Target, a bacterial GGDEF domain-containing protein: MEFSNDGIRDSLTGLMAPSLFYESADRLRSWADRKGESLALIAIDAENCDADQLISVARGMTAELRGGDLLTRIGQQKFALLLLGDRSSAGHVIFRLENTIKPRLSFRSIELDQGESIASALNRLNI

Starting binder, a nanobody: EVQLVESGGRLVRTGGSLRLSCAASGFTSGIGNMGWFRQAPGKEREVVAAIAMEGGSTWHADSVKGRFTISRDNAKNTVYLQMNSLKPEDTAVYYCAALLISSSTIETKQYWGQGTQVTVSS

The two are predicted to dock like this:
């Protein structure tokens, strides 16, 4: 299973590529800091999913996203989802994703600390 | 062992009201969110409403907004679903669910109750 992209789109799933996600996430973080809004980061592990299942997972997650939520495949079987909201918002999203997505997924989430970089947040989730 | 016990499901007439309860026990770590799901005959299970343990924020599916209200009694570790203006389409088994918080990183495990039947007759 190949993890490749053109810096804009993930070749397998069509999601934004990690580089575009990082750029978009930095802009969202700056906006959220100015507005005093919280951000939450969800790490999604799709271990043991084949390529067709990964495409299905990506499609299912996209269908549950709100405009402004950012989703990328950050590894071969790993996704990162950044959303505008706090820890409780992440929990609500996880409920919807587990309801909609057939392959079993593992979720881990954090609420970003004030001023925390996206890189630091990803590191806390070990992705 | 975490246990979720639903109650309150019964037969009601179209336009009627019903209140479901879910009592949580046996948790040793924090509960992040609790919620209600339902599964109608021949259909996929769907999320109906959710509530956060901290802050009390709520979420409701579009299909029930304005009719159903989720709430929590922190003292009893119980969540409720107030169901008003019931329709035959609301007929389903209703399940309570909980997401737990573990360690310094939030890892969420979903726990389910046994379900309670709600039947809405015309």
């Amino acid at each position: 299973m190949e993890f490749s992209n053109d810096g804009i789109r993930d070749s397998l799933t069509g999601l934004m590529a990690p580089s575009l996600f990082y750029e978009s996430a930095d802009r969202l973080r700056s906006w959220a800091d100015r507005k005093g809004e919280s951000l939450a980061l969800i790490a999604i592990d799709a271990e043991n999913c084949d390529a067709d299942q990964l495409i299905s997972v990506a499609r299912g997650m996209t269908a549950e996203l709100r405009g402004g939520d950012l989703l990328t495949r950050i590894g071969q079987q790993k996704f990162a989802l950044l959303l505008l909201g706090d820890r409780s918002s992440a929990g609500h999203v996880i409920f919807r994703l587990e309801n909609t997505i057939k392959p079993r997924l593992s979720f881990r989430s954090i609420e970003l600390d004030q001023g925390e970089s996206i890189a630091s947040a990803l590191n806390r989730l070990n992705i | 062992e975490v246990q979720l016990v639903e109650s309150g499901g019964r037969l009601v007439r179209t336009g009627g009201s019903l209140r479901l309860s879910c009592a949580a026990s046996g948790f040793t770590s924090g509960i992040g969110n609790m919620g209600w799901f339902r599964q109608a005959p021949g259909k996929e299970r769907e999320v109906v409403a959710a509530i956060a343990m901290e802050g009390g924020s709520t979420w409701h599916a579009d299909s029930v907004k304005g009719r159903f209200t989720i709430s929590r009694d922190n003292a009893k570790n119980t969540v409720y679903l107030q169901m008003n203006s019931l329709k035959p389409e609301d007929t389903a088994v209703y399940y309570c669910a909980a997401l737990l918080i573990s360690s310094s990183t939030i890892e969420t495990k979903q726990y389910w109750g046994q379900g309670t039947q709600v039947t809405v007759s015309s």

The site centers on a target helix running from Arg87 to Thr100, beside a strand carrying Phe107, Arg108 and Ser109. The nanobody meets it with its three CDR loops and part of its framework, surrounding the target's Phe95. Residues are numbered sequentially along each chain, not by an antibody scheme. All structures and effects here are computed, and none is measured in a laboratory. Each design is compared with the baseline, the best binder so far, which at first is the starting sequence.

## Design 1: M34Y/I106R/E107D

What does M34Y/I106R/E107D do across CDR1 and CDR3?

Prediction: Binding weakens greatly. In the baseline, binder Met34 grazes target Phe95, while Ile106 and Glu107 rest against the target's Arg87 and Arg108, respectively. The mutant cannot be placed reliably. An arginine near target Arg87 could be repelled, but no single mutation can be blamed.

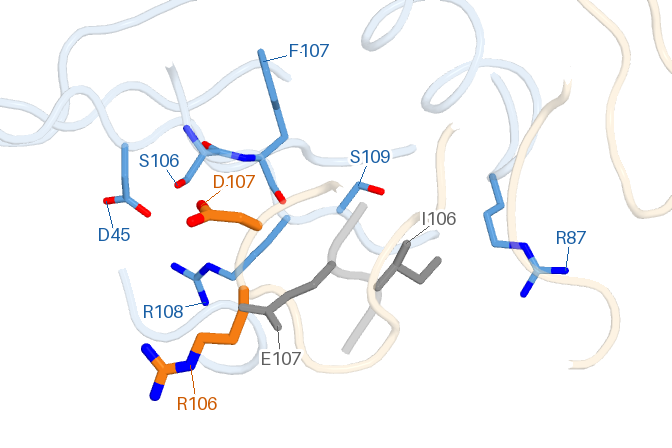
I106R/E107D is overlaid on the baseline pose near target Arg87 and Arg108, with old side chains gray, new ones orange and target residues blue. Only one of the repeated predictions is pictured each time, with dashes for its possible hydrogen bonds; the discussion ignores those that don't recur across predictions.

## Design 2: L99A

How does shortening a CDR3 side chain with L99A affect binding?

Prediction: It weakens binding sharply. Binder Leu99 lies against Gly91, Ile94 and Phe95 of the target helix. Alanine yields no dependable pose, and is probably too short to cover this nonpolar patch.

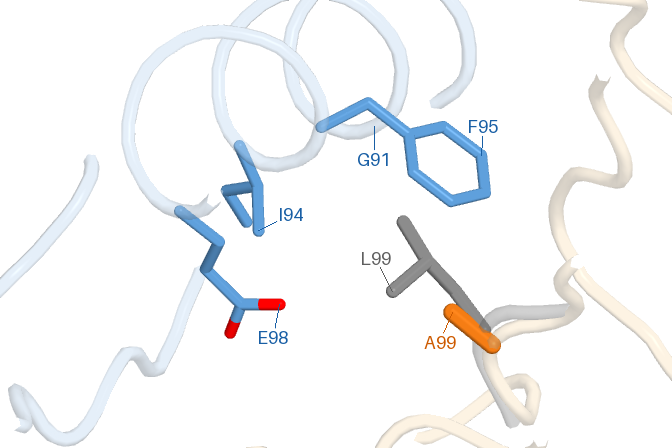
L99A is overlaid on the baseline pose beside target Gly91, Ile94 and Phe95.

## Design 3: A52H

What happens when A52H puts a ring into CDR2?

Prediction: Binding weakens. Binder Ala52 sits against target Ser88. Histidine may need more room than is available, though the mutant's placement is too uncertain to show this.

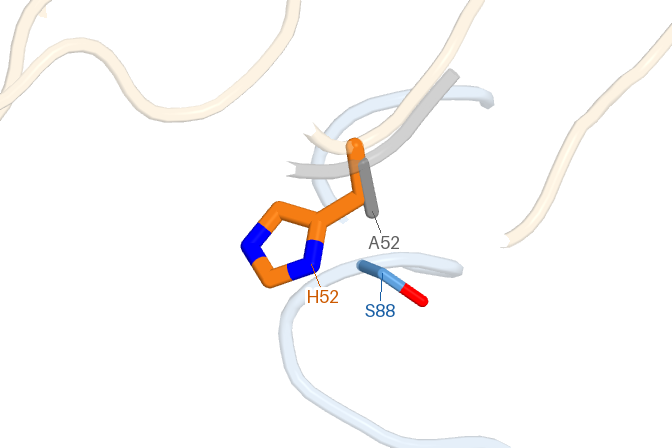
A52H is shown with target Ser88.

## Design 4: M34G/S57Q/W59N

How does the combination M34G/S57Q/W59N fare?

Prediction: It weakens binding greatly. In the baseline, binder Ser57 hydrogen-bonds to target His92, Trp59 covers target His92 and Arg96, and Met34 only brushes target Phe95. No trustworthy complex emerges afterward. Losing tryptophan's broad surface is a plausible cause, as is glycine loosening the fold.

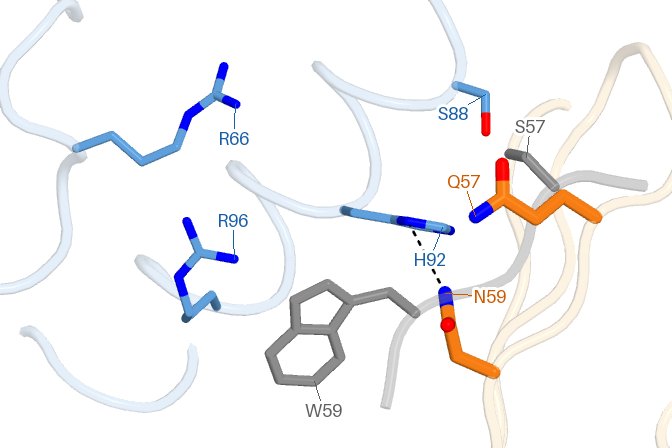
S57Q/W59N is shown with target Ser88, His92 and Arg96.

## Design 5: S57R

What comes of adding a positive charge with S57R?

Prediction: Binding is essentially unchanged. Binder Ser57's hydrogen bond to target His92 gives way to an arginine salt bridge with target Asp86 and a hydrogen bond to target Ser89. The exchange appears to be even, and the baseline keeps serine.

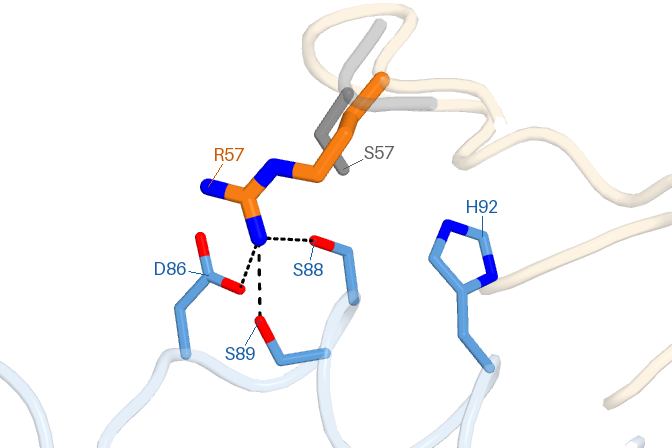
S57R is shown with target Asp86, Ser89 and His92.

## Design 6: N33Y

How does CDR1 respond to the aromatic side chain of N33Y?

Prediction: Binding is much weaker. Binder Asn33 hydrogen-bonds to the target's His92 and Ser88 backbone, and touches its Gly91 and Phe95. With tyrosine, the nanobody finds no convincing position, suggesting that the ring is too large so close to the helix.

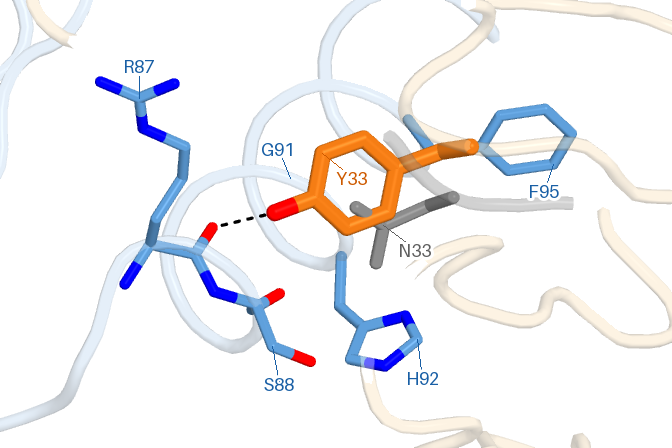
N33Y is shown with target Ser88, Gly91, His92 and Phe95.

## Design 7: T108I

What follows when T108I replaces a polar CDR3 residue with a nonpolar one?

Prediction: Binding stays about the same. Binder Thr108 scarcely reaches target Ile94 and Phe107, whereas isoleucine leans on Phe107 and forms a backbone hydrogen bond with it. These contacts do not explain the lack of benefit. The starting sequence remains the baseline.

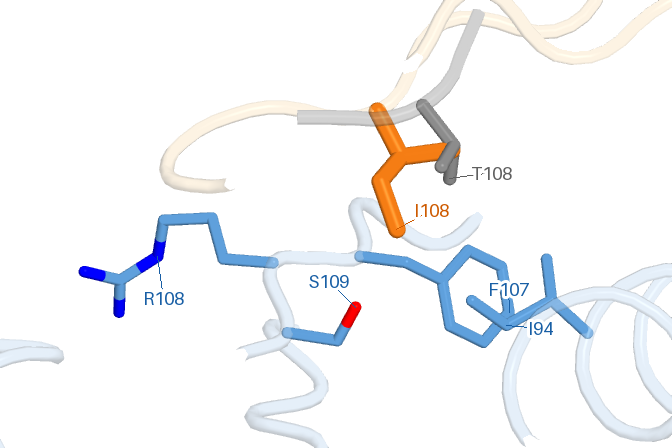
T108I is shown with target Ile94 and Phe107.

## Design 8: N33I

What does a branched hydrocarbon, N33I, do in CDR1?

Prediction: It strengthens binding greatly. Binder Ile33 gives up asparagine's hydrogen bonds and nestles against target Gly91, His92 and Phe95. Glycine leaves a shallow hollow on a helix, which a moderately sized nonpolar side chain probably fills better than polar asparagine or bulky tyrosine.

Elsewhere, binder Val47 gains contact with target Phe95, Ile106 reaches target Arg108, and Thr108 forms a backbone hydrogen bond with target Phe107, while Ala52 eases away from target Ser88. N33I is carried forward in the new baseline.

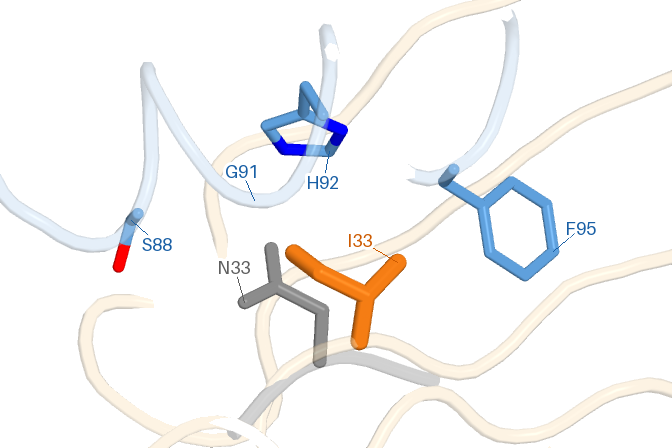
N33I is shown with target Gly91, His92 and Phe95.

## Design 9: S103R/I106G/T108P

What is the effect of reshaping CDR3 with S103R/I106G/T108P?

Prediction: Binding strengthens. Binder Gly106 loses isoleucine's contacts with target Arg108, Ile110 and Leu125 but keeps the backbone hydrogen bond to target Ser109. Binder Pro108 trades threonine's hydrogen bonds to target Phe107 for packing against that residue and target Ile94. Binder Arg103 brings a like charge close to target Arg87, which serine only grazes.

Hydrogen bonds also appear from the binder's Glu54 backbone to target Ser88 and from Gln110 to target Asn99, while binder Ile101 leaves target Arg87. These mixed changes single out no one mutation, and all three join the baseline.

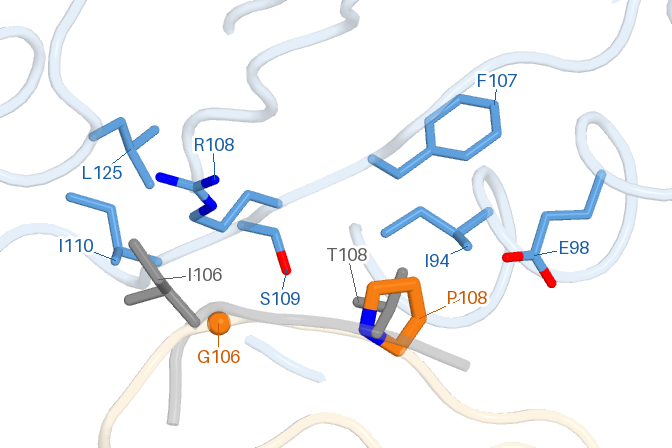
I106G/T108P is shown with target Ile94, Phe107, Arg108 and Ser109.

## Design 10: I33F/A97S/R103Q

How does I33F/A97S/R103Q compare with this baseline?

Prediction: It weakens binding severely. Binder Ile33 and Ala97 both touch target Phe95 in the baseline, and Arg103 sits near target Arg87. The mutant has no reliable pose. Phenylalanine may crowd the helix as tyrosine seems to, but its effect is not isolated.

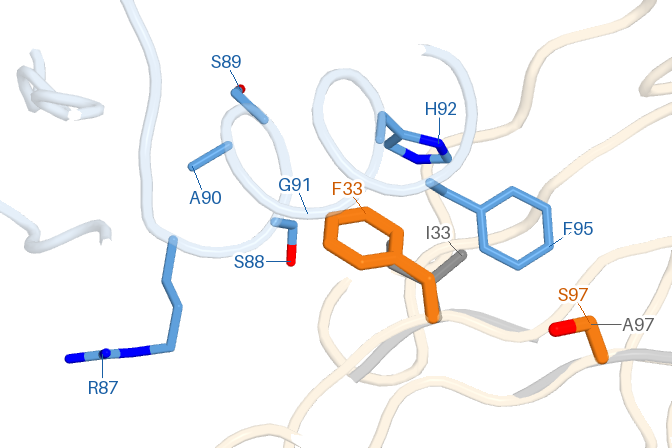
I33F/A97S is overlaid on the baseline pose near target Gly91, His92 and Phe95.

## Design 11: R103A

What does removing a CDR3 charge with R103A do?

Prediction: Binding hardly changes. Binder Arg103 is close to the similarly charged target Arg87, whereas alanine makes no lasting contact. Binder Arg45 also loses a hydrogen bond to target Asn99. Arg103 thus seems to matter little overall, and it stays in the baseline.

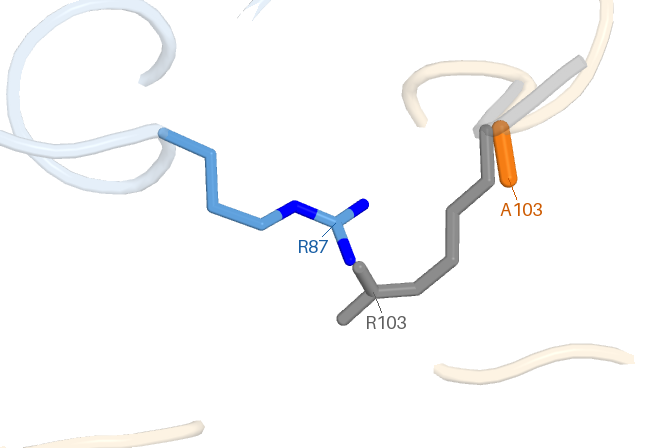
R103A is shown with target Arg87.

## Design 12: A52N

What happens when A52N introduces an amide into CDR2?

Prediction: Binding weakens greatly. Binder Ala52 now only skims target Ser88 and His92, yet asparagine leaves the complex poorly defined. Together with A52H, this suggests a space that suits only a small side chain.

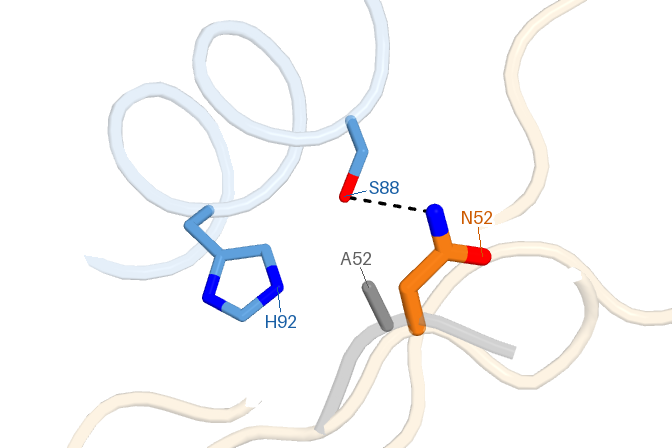
A52N is shown with target Ser88 and His92.

## Design 13: L99I

How does swapping leucine for its isomer, L99I, turn out?

Prediction: Binding is far weaker. Binder Ile99 still meets target Ile94 and Phe95 but misses Gly91. Also lost are the binder's Glu54 backbone hydrogen bond to target Ser88 and Gln110's contact with target Phe95. Isoleucine branches nearer the backbone, so shape seems to matter here as well as hydrophobicity.

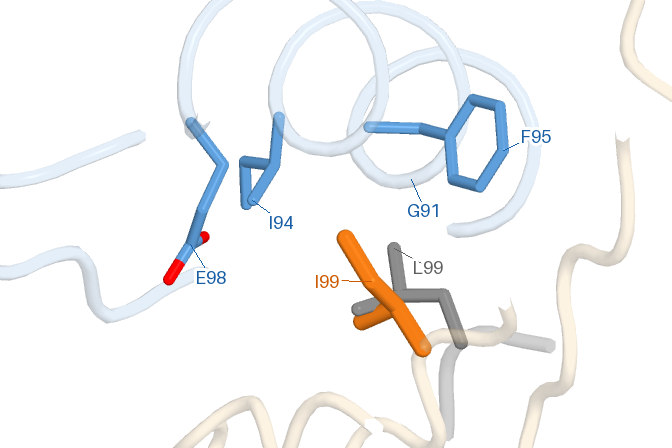
L99I is shown with target Gly91, Ile94 and Phe95.

## Design 14: G35R/L99V/G106P

What results from G35R/L99V/G106P?

Prediction: Together they weaken binding sharply. In the baseline, binder Gly35 lies just beside target Phe95, Leu99 covers the helix, and Gly106 pairs with the backbone of target Ser109. The mutant cannot be positioned with confidence. Arginine could crowd the interface, valine could fall short, and proline could disrupt the backbone pairing.

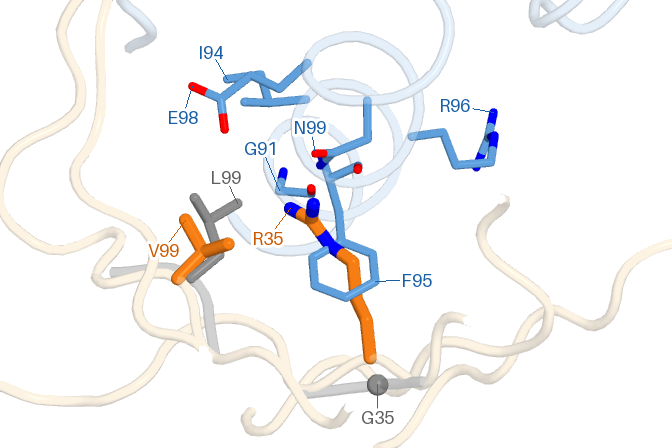
G35R/L99V is overlaid on the baseline pose near target Gly91, Ile94 and Phe95.

## Design 15: G35P/R103I/P108N

Where does G35P/R103I/P108N leave the nanobody?

Prediction: Its binding is much weaker. Beforehand, binder Gly35 borders target Phe95, Arg103 neighbors target Arg87, and Pro108 rests on target Ile94 and Phe107. No credible pose remains. Proline may distort the fold, or asparagine may suit the nonpolar patch poorly, but these effects cannot be separated.

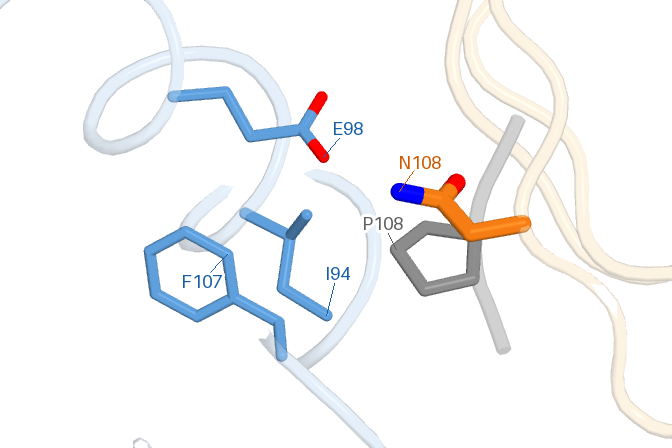
P108N is overlaid on the baseline pose near target Ile94, Glu98 and Phe107.

## Design 16: P108A

What does replacing the CDR3 proline through P108A do?

Prediction: It strengthens binding. Binder Ala108 keeps proline's contacts with target Ile94 and Phe107 and adds a backbone hydrogen bond to Phe107. Alanine has the backbone NH that proline lacks, which likely allows both packing and strand pairing.

Binder Arg45 also gains packing and a backbone hydrogen bond with target Asn99, while Gln110 exchanges its hydrogen bond to that residue for contact with target Glu98. This design becomes the baseline.

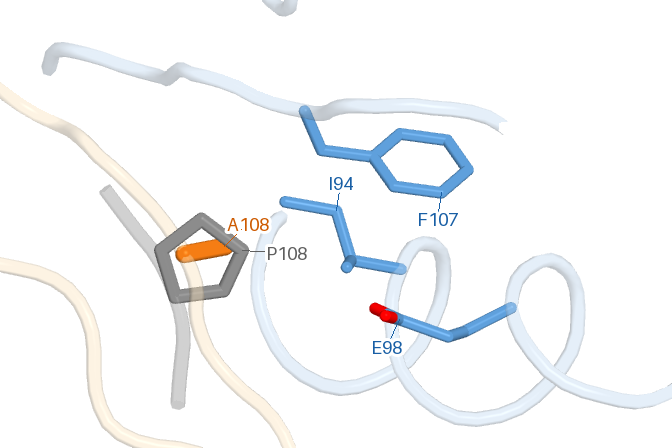
P108A is shown with target Ile94, Glu98 and Phe107.

## Design 17: L99A

How does L99A behave in the current baseline?

Prediction: Binding weakens. Where binder Leu99 spans target Gly91, Ile94 and Phe95, alanine only brushes Phe95. Binder Ile31 gains contact with target Arg87, but the binder's Arg45, Arg103 and Gln110 lose their packing against target Asn99, Arg87 and Phe95, respectively. Leucine appears to help seat the wider interface, and it is retained.

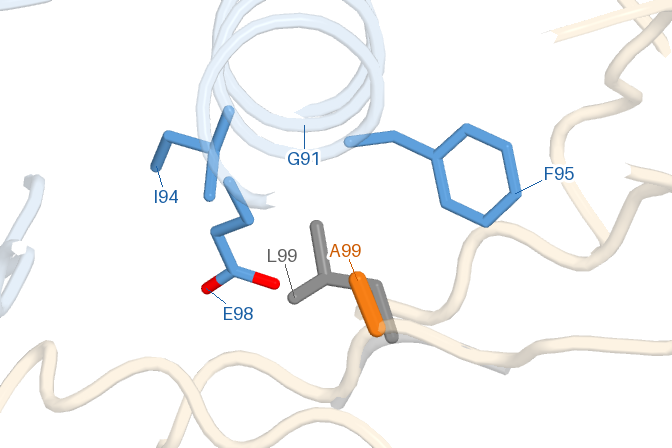
L99A is shown with target Gly91, Ile94 and Phe95.

## What this target wants

The best overall is design 16, which differs from the start by N33I/S103R/I106G/T108A and is predicted to bind far more strongly.

Final sequence: EVQLVESGGRLVRTGGSLRLSCAASGFTSGIGIMGWFRQAPGKEREVVAAIAMEGGSTWHADSVKGRFTISRDNAKNTVYLQMNSLKPEDTAVYYCAALLISRSTGEAKQYWGQGTQVTVSS

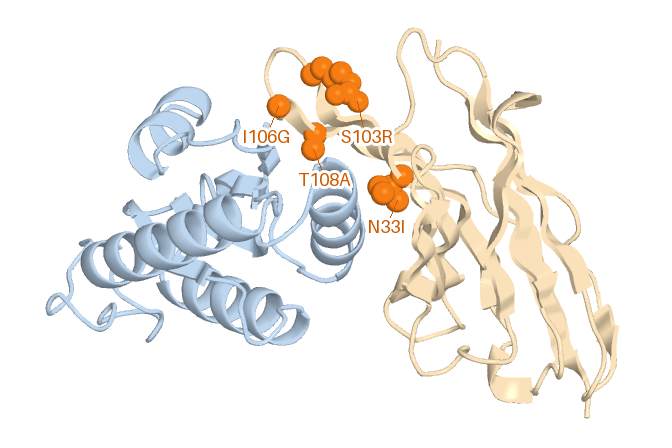
The final complex shows the target in pale blue and the binder in pale orange, with side chains that differ from the start as orange spheres.

The predictions favor a close nonpolar fit around the target's Gly91, Ile94 and Phe95. On the binder, that means isoleucine at 33 and leucine at 99, supported by Phe37, Val47, Ala50 and Ala97. They also favor backbone pairing along the target strand, where binder Gly106 meets target Ser109 and Ala108 meets target Phe107. At binder position 108, alanine is preferred to proline, probably because it can both pack and donate a hydrogen bond.

Polar contacts line the rim, including binder Glu44 with target Lys102, Arg45 with target Asn99, and Ser57 with target His92. There is some freedom here, since the binder tolerates arginine at 57 and alanine at 103. The predictions argue against a large aromatic ring at binder position 33, enlarging Ala52, and shortening Leu99 or moving its branch point. Binder Met34, Gly35 and Trp59 are prudently left alone, although the evidence for them comes only from combined mutations.